Designing a nanobody against the quinol monooxygenase YgiN

The target is the quinol monooxygenase YgiN from Chitinophagaceae, or possibly one domain of it. The site combines a helical stretch with neighboring strands and loops, and presents both hydrophobic and polar side chains.

Target sequence: MKKVLVRYKVKADKVTENETLVKEVYKQLNENKIDGFHYCTFKLGDGVSFVHIAFADTEEANTAFSNLPAFKNFQANIKDRCEELPVASPVTIIGSSDFQVI

Starting nanobody: QVQLVESGGGSVQAGGSLRLSCVASGDIPSIAVYGWFRQAPGKEREGVAALSVFFLNSYYADSVKGRFTVSLDNAKNTVYLQMNSLKPEDTALYYCAASNYGDEPTIDPKDYDYWGQGTQVTVSA

In silico complex, binder last:
Amino acid sequence: MKKVLVRYKVKADKVTENETLVKEVYKQLNENKIDGFHYCTFKLGDGVSFVHIAFADTEEANTAFSNLPAFKNFQANIKDRCEELPVASPVTIIGSSDFQVI
Amino acid sequence: QVQLVESGGGSVQAGGSLRLSCVASGDIPSIAVYGWFRQAPGKEREGVAALSVFFLNSYYADSVKGRFTVSLDNAKNTVYLQMNSLKPEDTALYYCAASNYGDEPTIDPKDYDYWGQGTQVTVSA
Repeated sequence: MKKVLVRYKVKADKVTENETLVKEVYKQLNENKIDGFHYCTFKLGDGVSFVHIAFADTEEANTAFSNLPAFKNFQANIKDRCEELPVASPVTIIGSSDFQVI
Repeated sequence: QVQLVESGGGSVQAGGSLRLSCVASGDIPSIAVYGWFRQAPGKEREGVAALSVFFLNSYYADSVKGRFTVSLDNAKNTVYLQMNSLKPEDTALYYCAASNYGDEPTIDPKDYDYWGQGTQVTVSA
């Protein structure tokens, strides 16, 4: 089981491109759901920083997400879009209450 | 410059498990991707698994999916390959590799800049 938080900051002129790439990831995930994979993306209040949380219950779920074409497109050239490169942190859930996001 | 040192190889019977370790040293912040490769006698080097430092997402060769797991311990600058349900065809010299540039995990050896010396894995029937 893998639980990861990723934070990065994009260049101001790359924000729209980054959001478009992220939205395509969610389009593919919603069309072809991956059992045991949980994913959420936030744009922070500064308008340029992003946080992704990714929980995979199984290695199969993790692999399926990694092979998702929209995710590969999102990853491509990420260095060139970022003012601050992604930092991935393994996490442990300490608590959760009434968490419903749409 | 980056140096990679593999360890954890050895001999096991089919169905057994081994965990390989690769300790990275030198310019660690520049590493974007780690990969594991293997070469059996008389065969070409082939990719086994890879891991993106940026997202901790991974990619596996079809022959090892579900049996092998790649992981990273950033505090120890160590990448691991957990090998379960080993088969005689997994017998090979296993190499750790690292790339300064890369957007996604890849098992193409041409994408890698730094290589270890290898650690031998032998799986008997």

Numbering runs sequentially along each chain, not by an antibody scheme. Every structure and outcome here comes from computation, and none has been measured.

At the start, the binder's CDR2 lays Phe54, Phe55 and Leu56 across the hydrophobic surface, while its Asn57 and Ser58 hydrogen-bond to target Gln75 and Glu59, respectively. CDR3 meets the target between Gln75 and Lys79. Each variant is made from, and compared with, the best design so far, which I call the parent. Swaps are always in the binder.

Predicted binding after Ala32→Pro and Phe55→Met is sharply reduced. Phe55 sits among target Val6, Phe71, Phe74, Gln75 and Ile78, while Ala32 in CDR1 has no steady contact, and the variant cannot be placed reliably. Flexible methionine may be a poor substitute for a ring among aromatic neighbors, but proline could also distort CDR1.

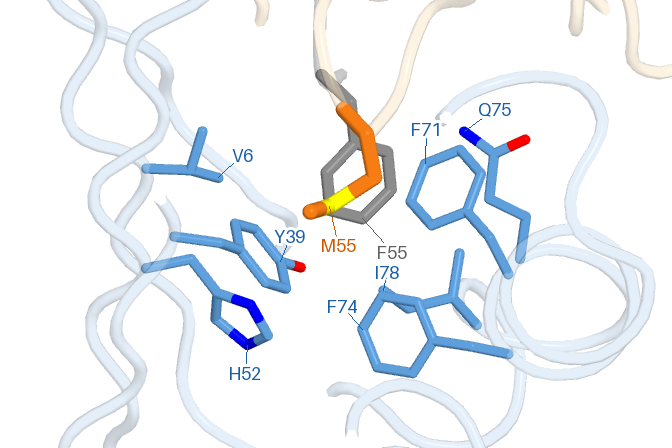
Phe55→Met near target Val6, Phe71, Phe74 and Ile78, with the old side chain gray, the new one orange and target residues blue. The close-ups each come from a single predicted structure, whose polar contacts are dashed; the text counts only contacts that most of the models share.

The Phe54→Ile variant gives a large loss of predicted affinity. The ring rests against target Ile78, Lys79, Leu85 and Pro86, and with isoleucine no convincing complex emerges. Hydrophobicity alone seems insufficient here, and a side chain that branches next to the backbone may fit badly.

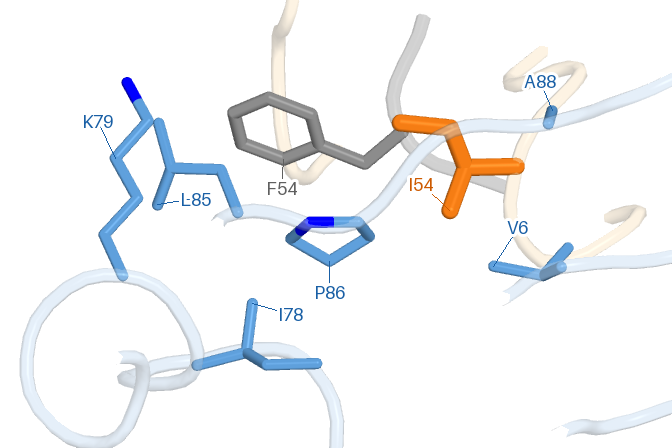
Phe54→Ile beside target Ile78, Lys79, Leu85 and Pro86.

If the binder takes on Leu56→Tyr and Ser58→Asp, its engagement is expected to be severely impaired. Leu56 lies against target Val4, Ala88 and Pro90, and Ser58 bonds to target Glu59, but the variant's position is uncertain. Either a hydroxyl on that nonpolar patch or an acid beside the glutamate could be responsible.

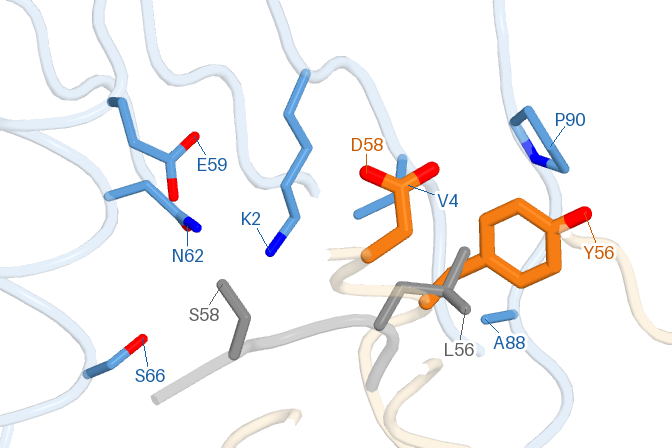
Leu56→Tyr and Ser58→Asp with target Val4, Glu59, Ala88 and Pro90.

The next change is Phe54→Tyr, and the modelled hold on the target is tighter. Tyrosine keeps the contacts with target Ile78, Leu85 and Pro86 but drops Lys79. The flat ring presumably preserves the fit, though no new contact at this position explains the gain. This variant becomes the parent.

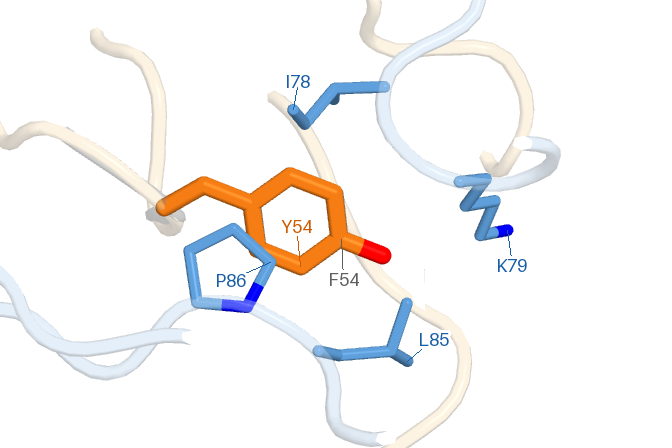
Phe54→Tyr beside target Ile78, Lys79, Leu85 and Pro86.

Tyr54→Phe with Ser58→Asp is predicted to make the binder less potent than the parent. In the parent, Ser58 now bonds to target Asn62 and, through its backbone, Ser66. Aspartate keeps only the Asn62 bond, and binder Asn57 also loses Ser66, although binder Ser30 gains a backbone bond to target Lys79. Undoing the tyrosine could explain the decline by itself. Since Asp58 still permits a defined complex, Tyr56 looks the likelier culprit in the earlier pair.

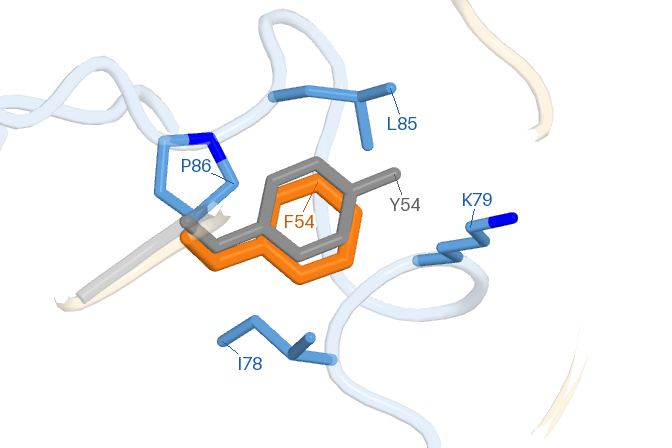
Tyr54→Phe beside target Ile78, Lys79, Leu85 and Pro86.

If I had to sum up the prediction for Tyr54→Met with Asp103→Gln in a word, it'd be worse. Methionine trades target Ile78 for Lys79. In CDR3, Asp103 only leans on target Ala76, whereas glutamine hydrogen-bonds to Gln75 and the backbones of Ala76, Ile78 and Lys79. Binder Tyr60 gains a bond to target Glu59, and binder Asn100 loses its bond to Lys79. The extra polar contacts may not make up for the missing ring.

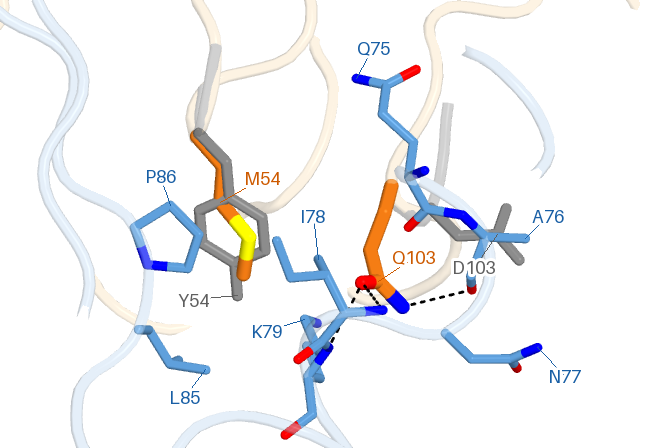
Tyr54→Met and Asp103→Gln with target Gln75 through Lys79, Leu85 and Pro86.

Computed binding after Ser58→Ile and Asp103→Glu is reduced. Isoleucine loses both of serine's hydrogen bonds and merely grazes target Asn62, while Glu103 finds no steady partner. Binder Asn57 leaves target Phe71 and Gln75 for Lys2, and binder Glu104 gains a salt bridge to target Lys72. My inference is that removing the hydroxyl at 58 unsettles CDR2, though either swap may contribute.

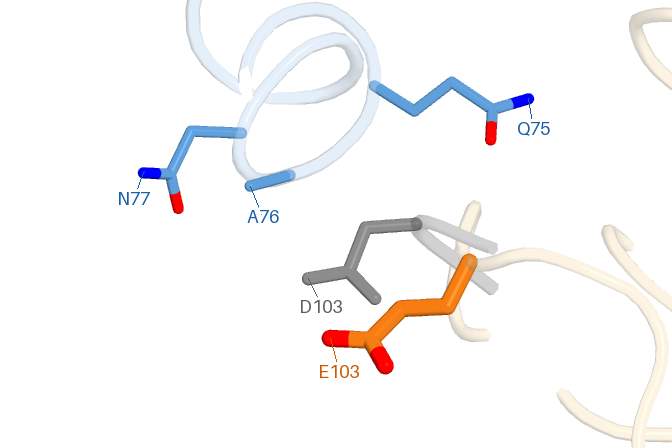
Asp103→Glu near target Gln75, Ala76 and Asn77.

The Asn57→Lys variant shows a steep loss of predicted affinity. In the parent, Asn57 bonds to target Ser66 and Gln75 while lying against Phe71. With lysine, no dependable binding mode appears, which suggests that this spot cannot accommodate a long, charged side chain.

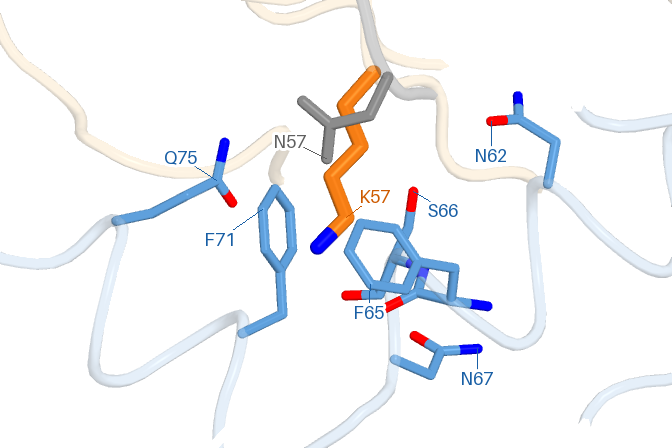
Asn57→Lys laid onto the parent's pose, near target Ser66, Phe71 and Gln75.

If the binder takes on Asn57→Arg and Asp103→Asn, its predicted engagement is greatly impaired. Again the complex is too uncertain to read. Arginine probably shares lysine's difficulty in replacing a compact hydrogen-bonding residue beside target Phe71, though the swap near target Ala76 cannot be cleared.

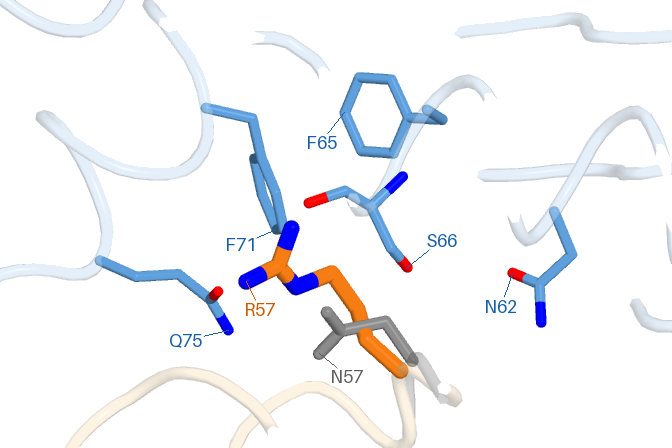
Asn57→Arg laid onto the parent's pose, near target Ser66, Phe71 and Gln75.

With the change to Ser58→Thr and Gly102→Asn, the modelled hold is tighter. Threonine retains the bonds to target Asn62 and Ser66 and adds one to Glu59, as does binder Tyr60. Contacts with target Leu85, Pro90 and Ala76 drop away, and binder position 102 has no steady contact before or after. Threonine keeps a hydroxyl and may orient it better, but Asn102 could help by shaping CDR3. Both swaps carry forward.

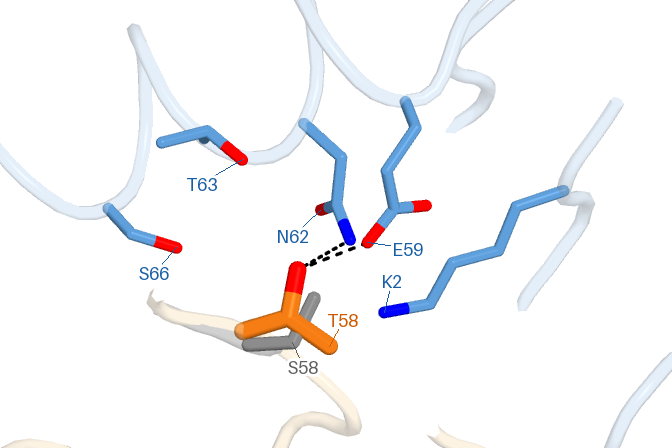
Ser58→Thr among target Glu59, Asn62, Thr63 and Ser66.

Ser30→Pro is expected to leave the binder less potent than the parent. This CDR1 serine only brushes target Lys79, and proline makes no lasting contact. So small a difference hardly explains the result, and backbone restriction is only a guess.

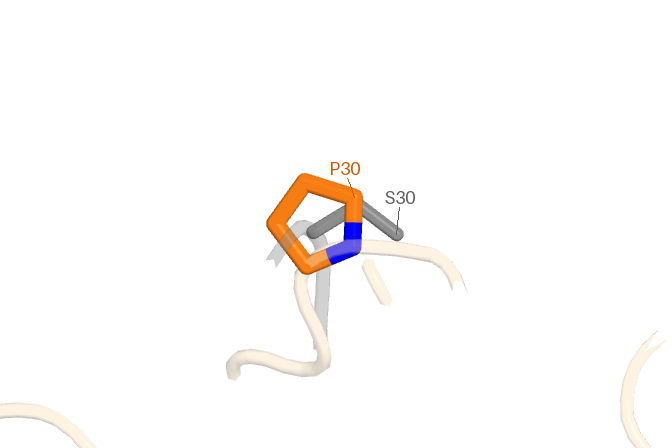
Ser30→Pro, with no target residue close enough to draw.

Summing up Asn100→Ala, Asn102→Tyr and Glu104→Trp, the prediction is much worse. Ala100 keeps the backbone bond to target Lys79, and position 102 still lacks a steady partner. Tryptophan gives up Glu104's salt bridge to target Lys72 and only skims Gln75. The lost charge pair is the obvious suspect, although three swaps arrive together.

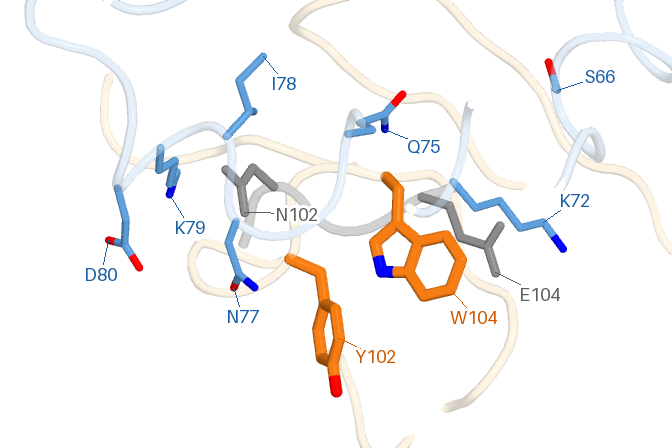
Glu104→Trp and Asn102→Tyr with target Lys72, Gln75 and Lys79.

Predicted binding after Pro105→Thr is about unchanged. Both residues sit at the edge of target Gln75. Elsewhere, binder Tyr59 reaches target Ser66 and binder Asn102 bonds to the Gln75 backbone, without evident benefit. The parent keeps its proline.

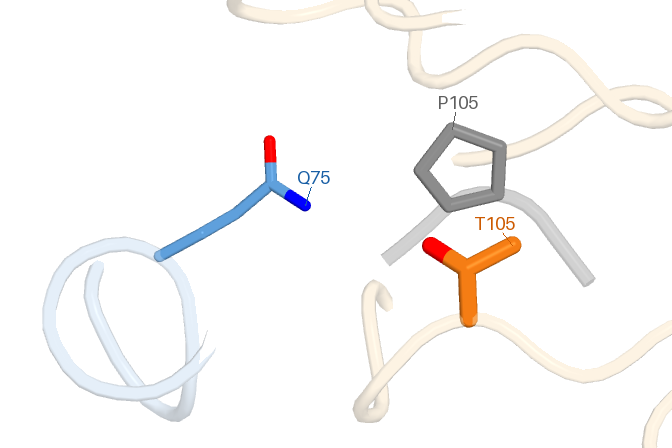
Pro105→Thr beside target Gln75.

The Tyr54→Ser variant brings a loss of predicted affinity. Serine keeps target Pro86 and bonds to Gln75 but no longer reaches Ile78. The binder's neighboring Phe55 also loses target Gln75 and Ile78 while picking up His52. The ring at 54 may therefore both cover the surface and help seat its neighbor.

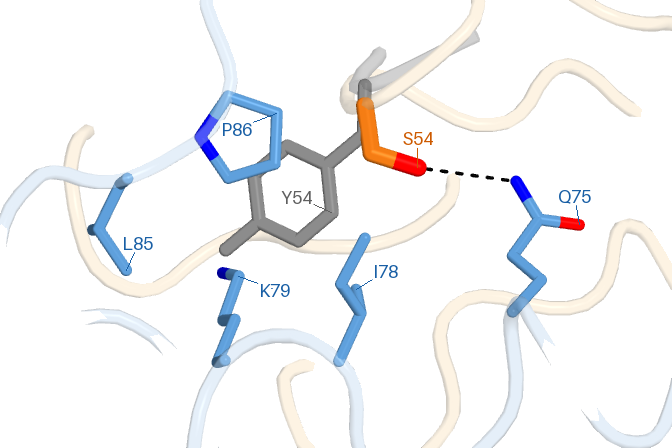
Tyr54→Ser near target Gln75, Ile78 and Pro86.

If the binder takes on Ser30→Arg, Phe55→Pro and Asp103→Tyr, its engagement is expected to be badly impaired. No trustworthy complex results. Ser30 and Asp103 make only glancing contacts in the parent, whereas proline removes Phe55's ring from the hydrophobic cluster and constrains the backbone. That is a plausible cause, but it is not isolated.

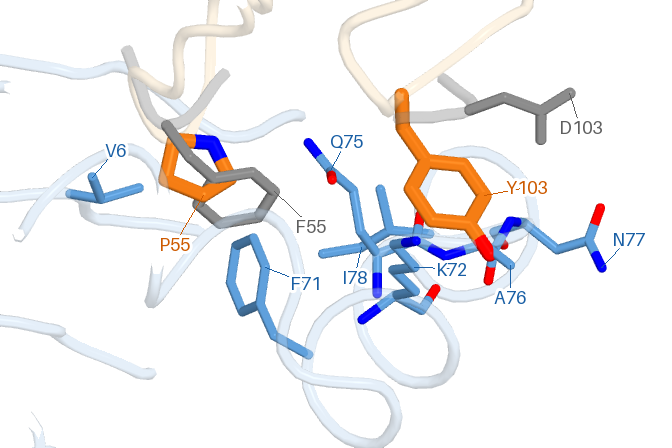
Phe55→Pro and Asp103→Tyr laid onto the parent's pose, near target Val6, Phe71, Gln75 and Ile78.

The change Asp103→Phe makes the modelled hold far looser. Aspartate lightly contacts target Gln75, Ala76 and Asn77, and with phenylalanine the binder has no clear placement. A bulky nonpolar ring probably suits this polar turn poorly, so a light contact need not mean a free position.

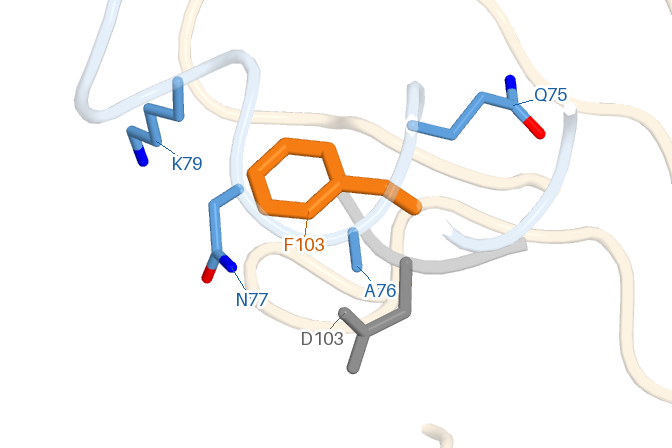
Asp103→Phe near target Gln75, Ala76, Asn77 and Lys79.

Asn57→Tyr with Glu104→Ser is predicted to render the binder much less potent. Tyrosine still contacts target Ser66, Phe71 and Gln75, but both it and binder Thr58 lack the parent's hydrogen bonds to Ser66. Ser104 cannot form the salt bridge to target Lys72. Bulk at 57 and lost charge at 104 both echo earlier variants, and either could dominate.

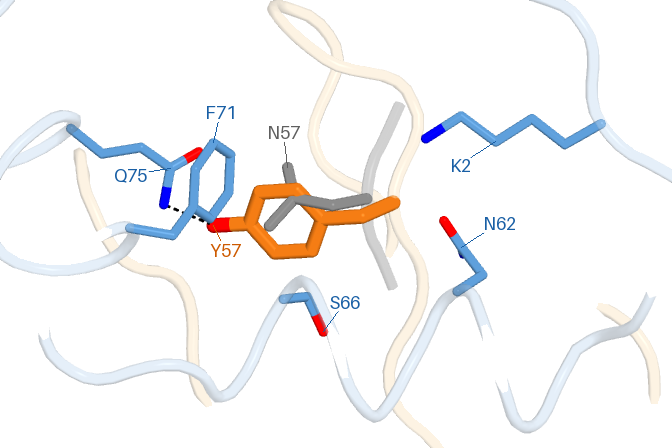
Asn57→Tyr among target Ser66, Phe71 and Gln75.

In a word, the prediction for Leu56→Phe, Asn57→Ser and Ile107→Leu is better. Phe56 keeps target Val4 and Ala88, regains Pro90 and bonds through its backbone to Asn62. Ser57 stays against target Ser66 and Phe71 and keeps the Gln75 bond, though not the Ser66 one. Binder Thr58 adds a bond to target Thr63, while position 107 in CDR3 has no steady contact either way. A broader ring beside a smaller neighbor may settle CDR2 more snugly, but the credit belongs to the set. All three carry forward.

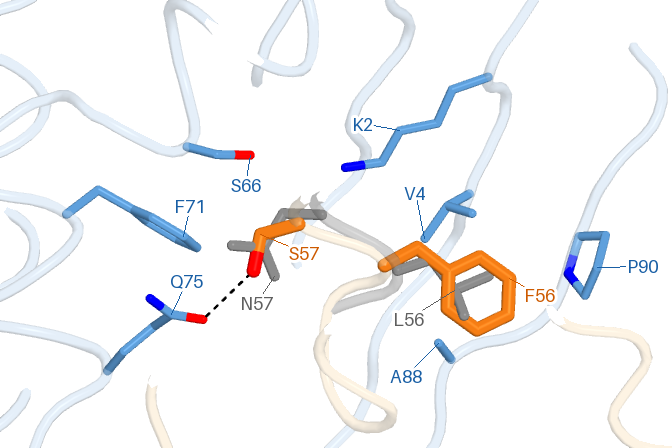
Leu56→Phe and Asn57→Ser with target Val4, Ser66, Phe71, Gln75, Ala88 and Pro90.

Computed binding after Asn100→Lys is essentially unchanged. The bond to target Lys79 comes from the binder's backbone, which probably explains why it survives with lysine, as it does with alanine. The parent stays.

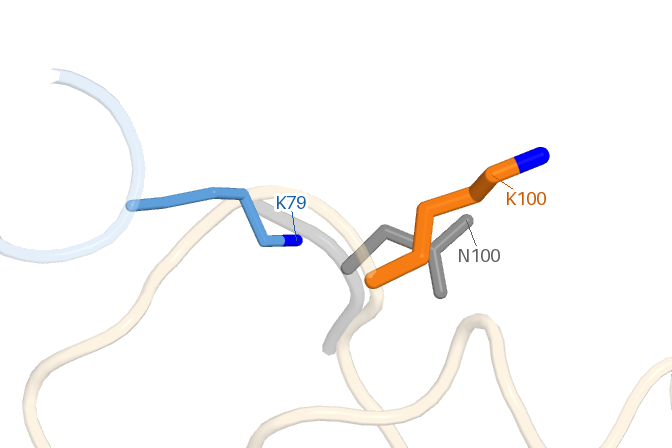
Asn100→Lys beside target Lys79.

The best design overall carries Phe54→Tyr, Leu56→Phe, Asn57→Ser, Ser58→Thr, Gly102→Asn and Ile107→Leu. It is predicted to bind far better than the start, with moderate confidence in the modelled interface.

Final sequence: QVQLVESGGGSVQAGGSLRLSCVASGDIPSIAVYGWFRQAPGKEREGVAALSVYFFSTYYADSVKGRFTVSLDNAKNTVYLQMNSLKPEDTALYYCAASNYNDEPTLDPKDYDYWGQGTQVTVSA

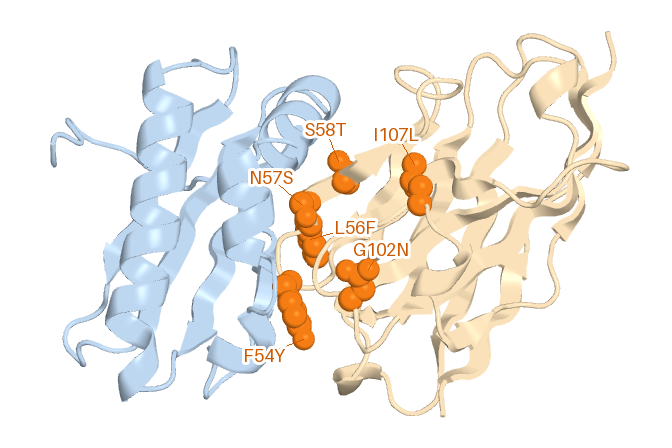
The final complex, with the target pale blue, the binder pale orange and side chains that differ from the start as orange spheres.

Against this target, the predictions favor an interface carried by CDR2, with three aromatic residues in a row. Binder Tyr54 covers target Ile78, Lys79 and Pro86, binder Phe55 sits among target Val6, Phe71 and Phe74, and binder Phe56 lies over target Val4, Ala88 and Pro90. Only position 54 is backed by single swaps. Next they favor small polar residues, with Ser57 bonding to target Gln75 and Thr58 to target Glu59, Asn62, Thr63 and Ser66, supported by framework Tyr60. In CDR3 they favor keeping Glu104 opposite target Lys72 and Asp103 along the target backbone from Asn77 to Lys79, while binder positions 100 and 105 show some tolerance.

The predictions argue against losing the binder's ring at 54, and against lysine at 57, phenylalanine at 103 or proline at 30. Less certainly, because the swaps come in groups, they also disfavor replacing Phe55, placing tyrosine at 56 or other large residues at 57, and removing the hydroxyl at 58 or the charge at 104.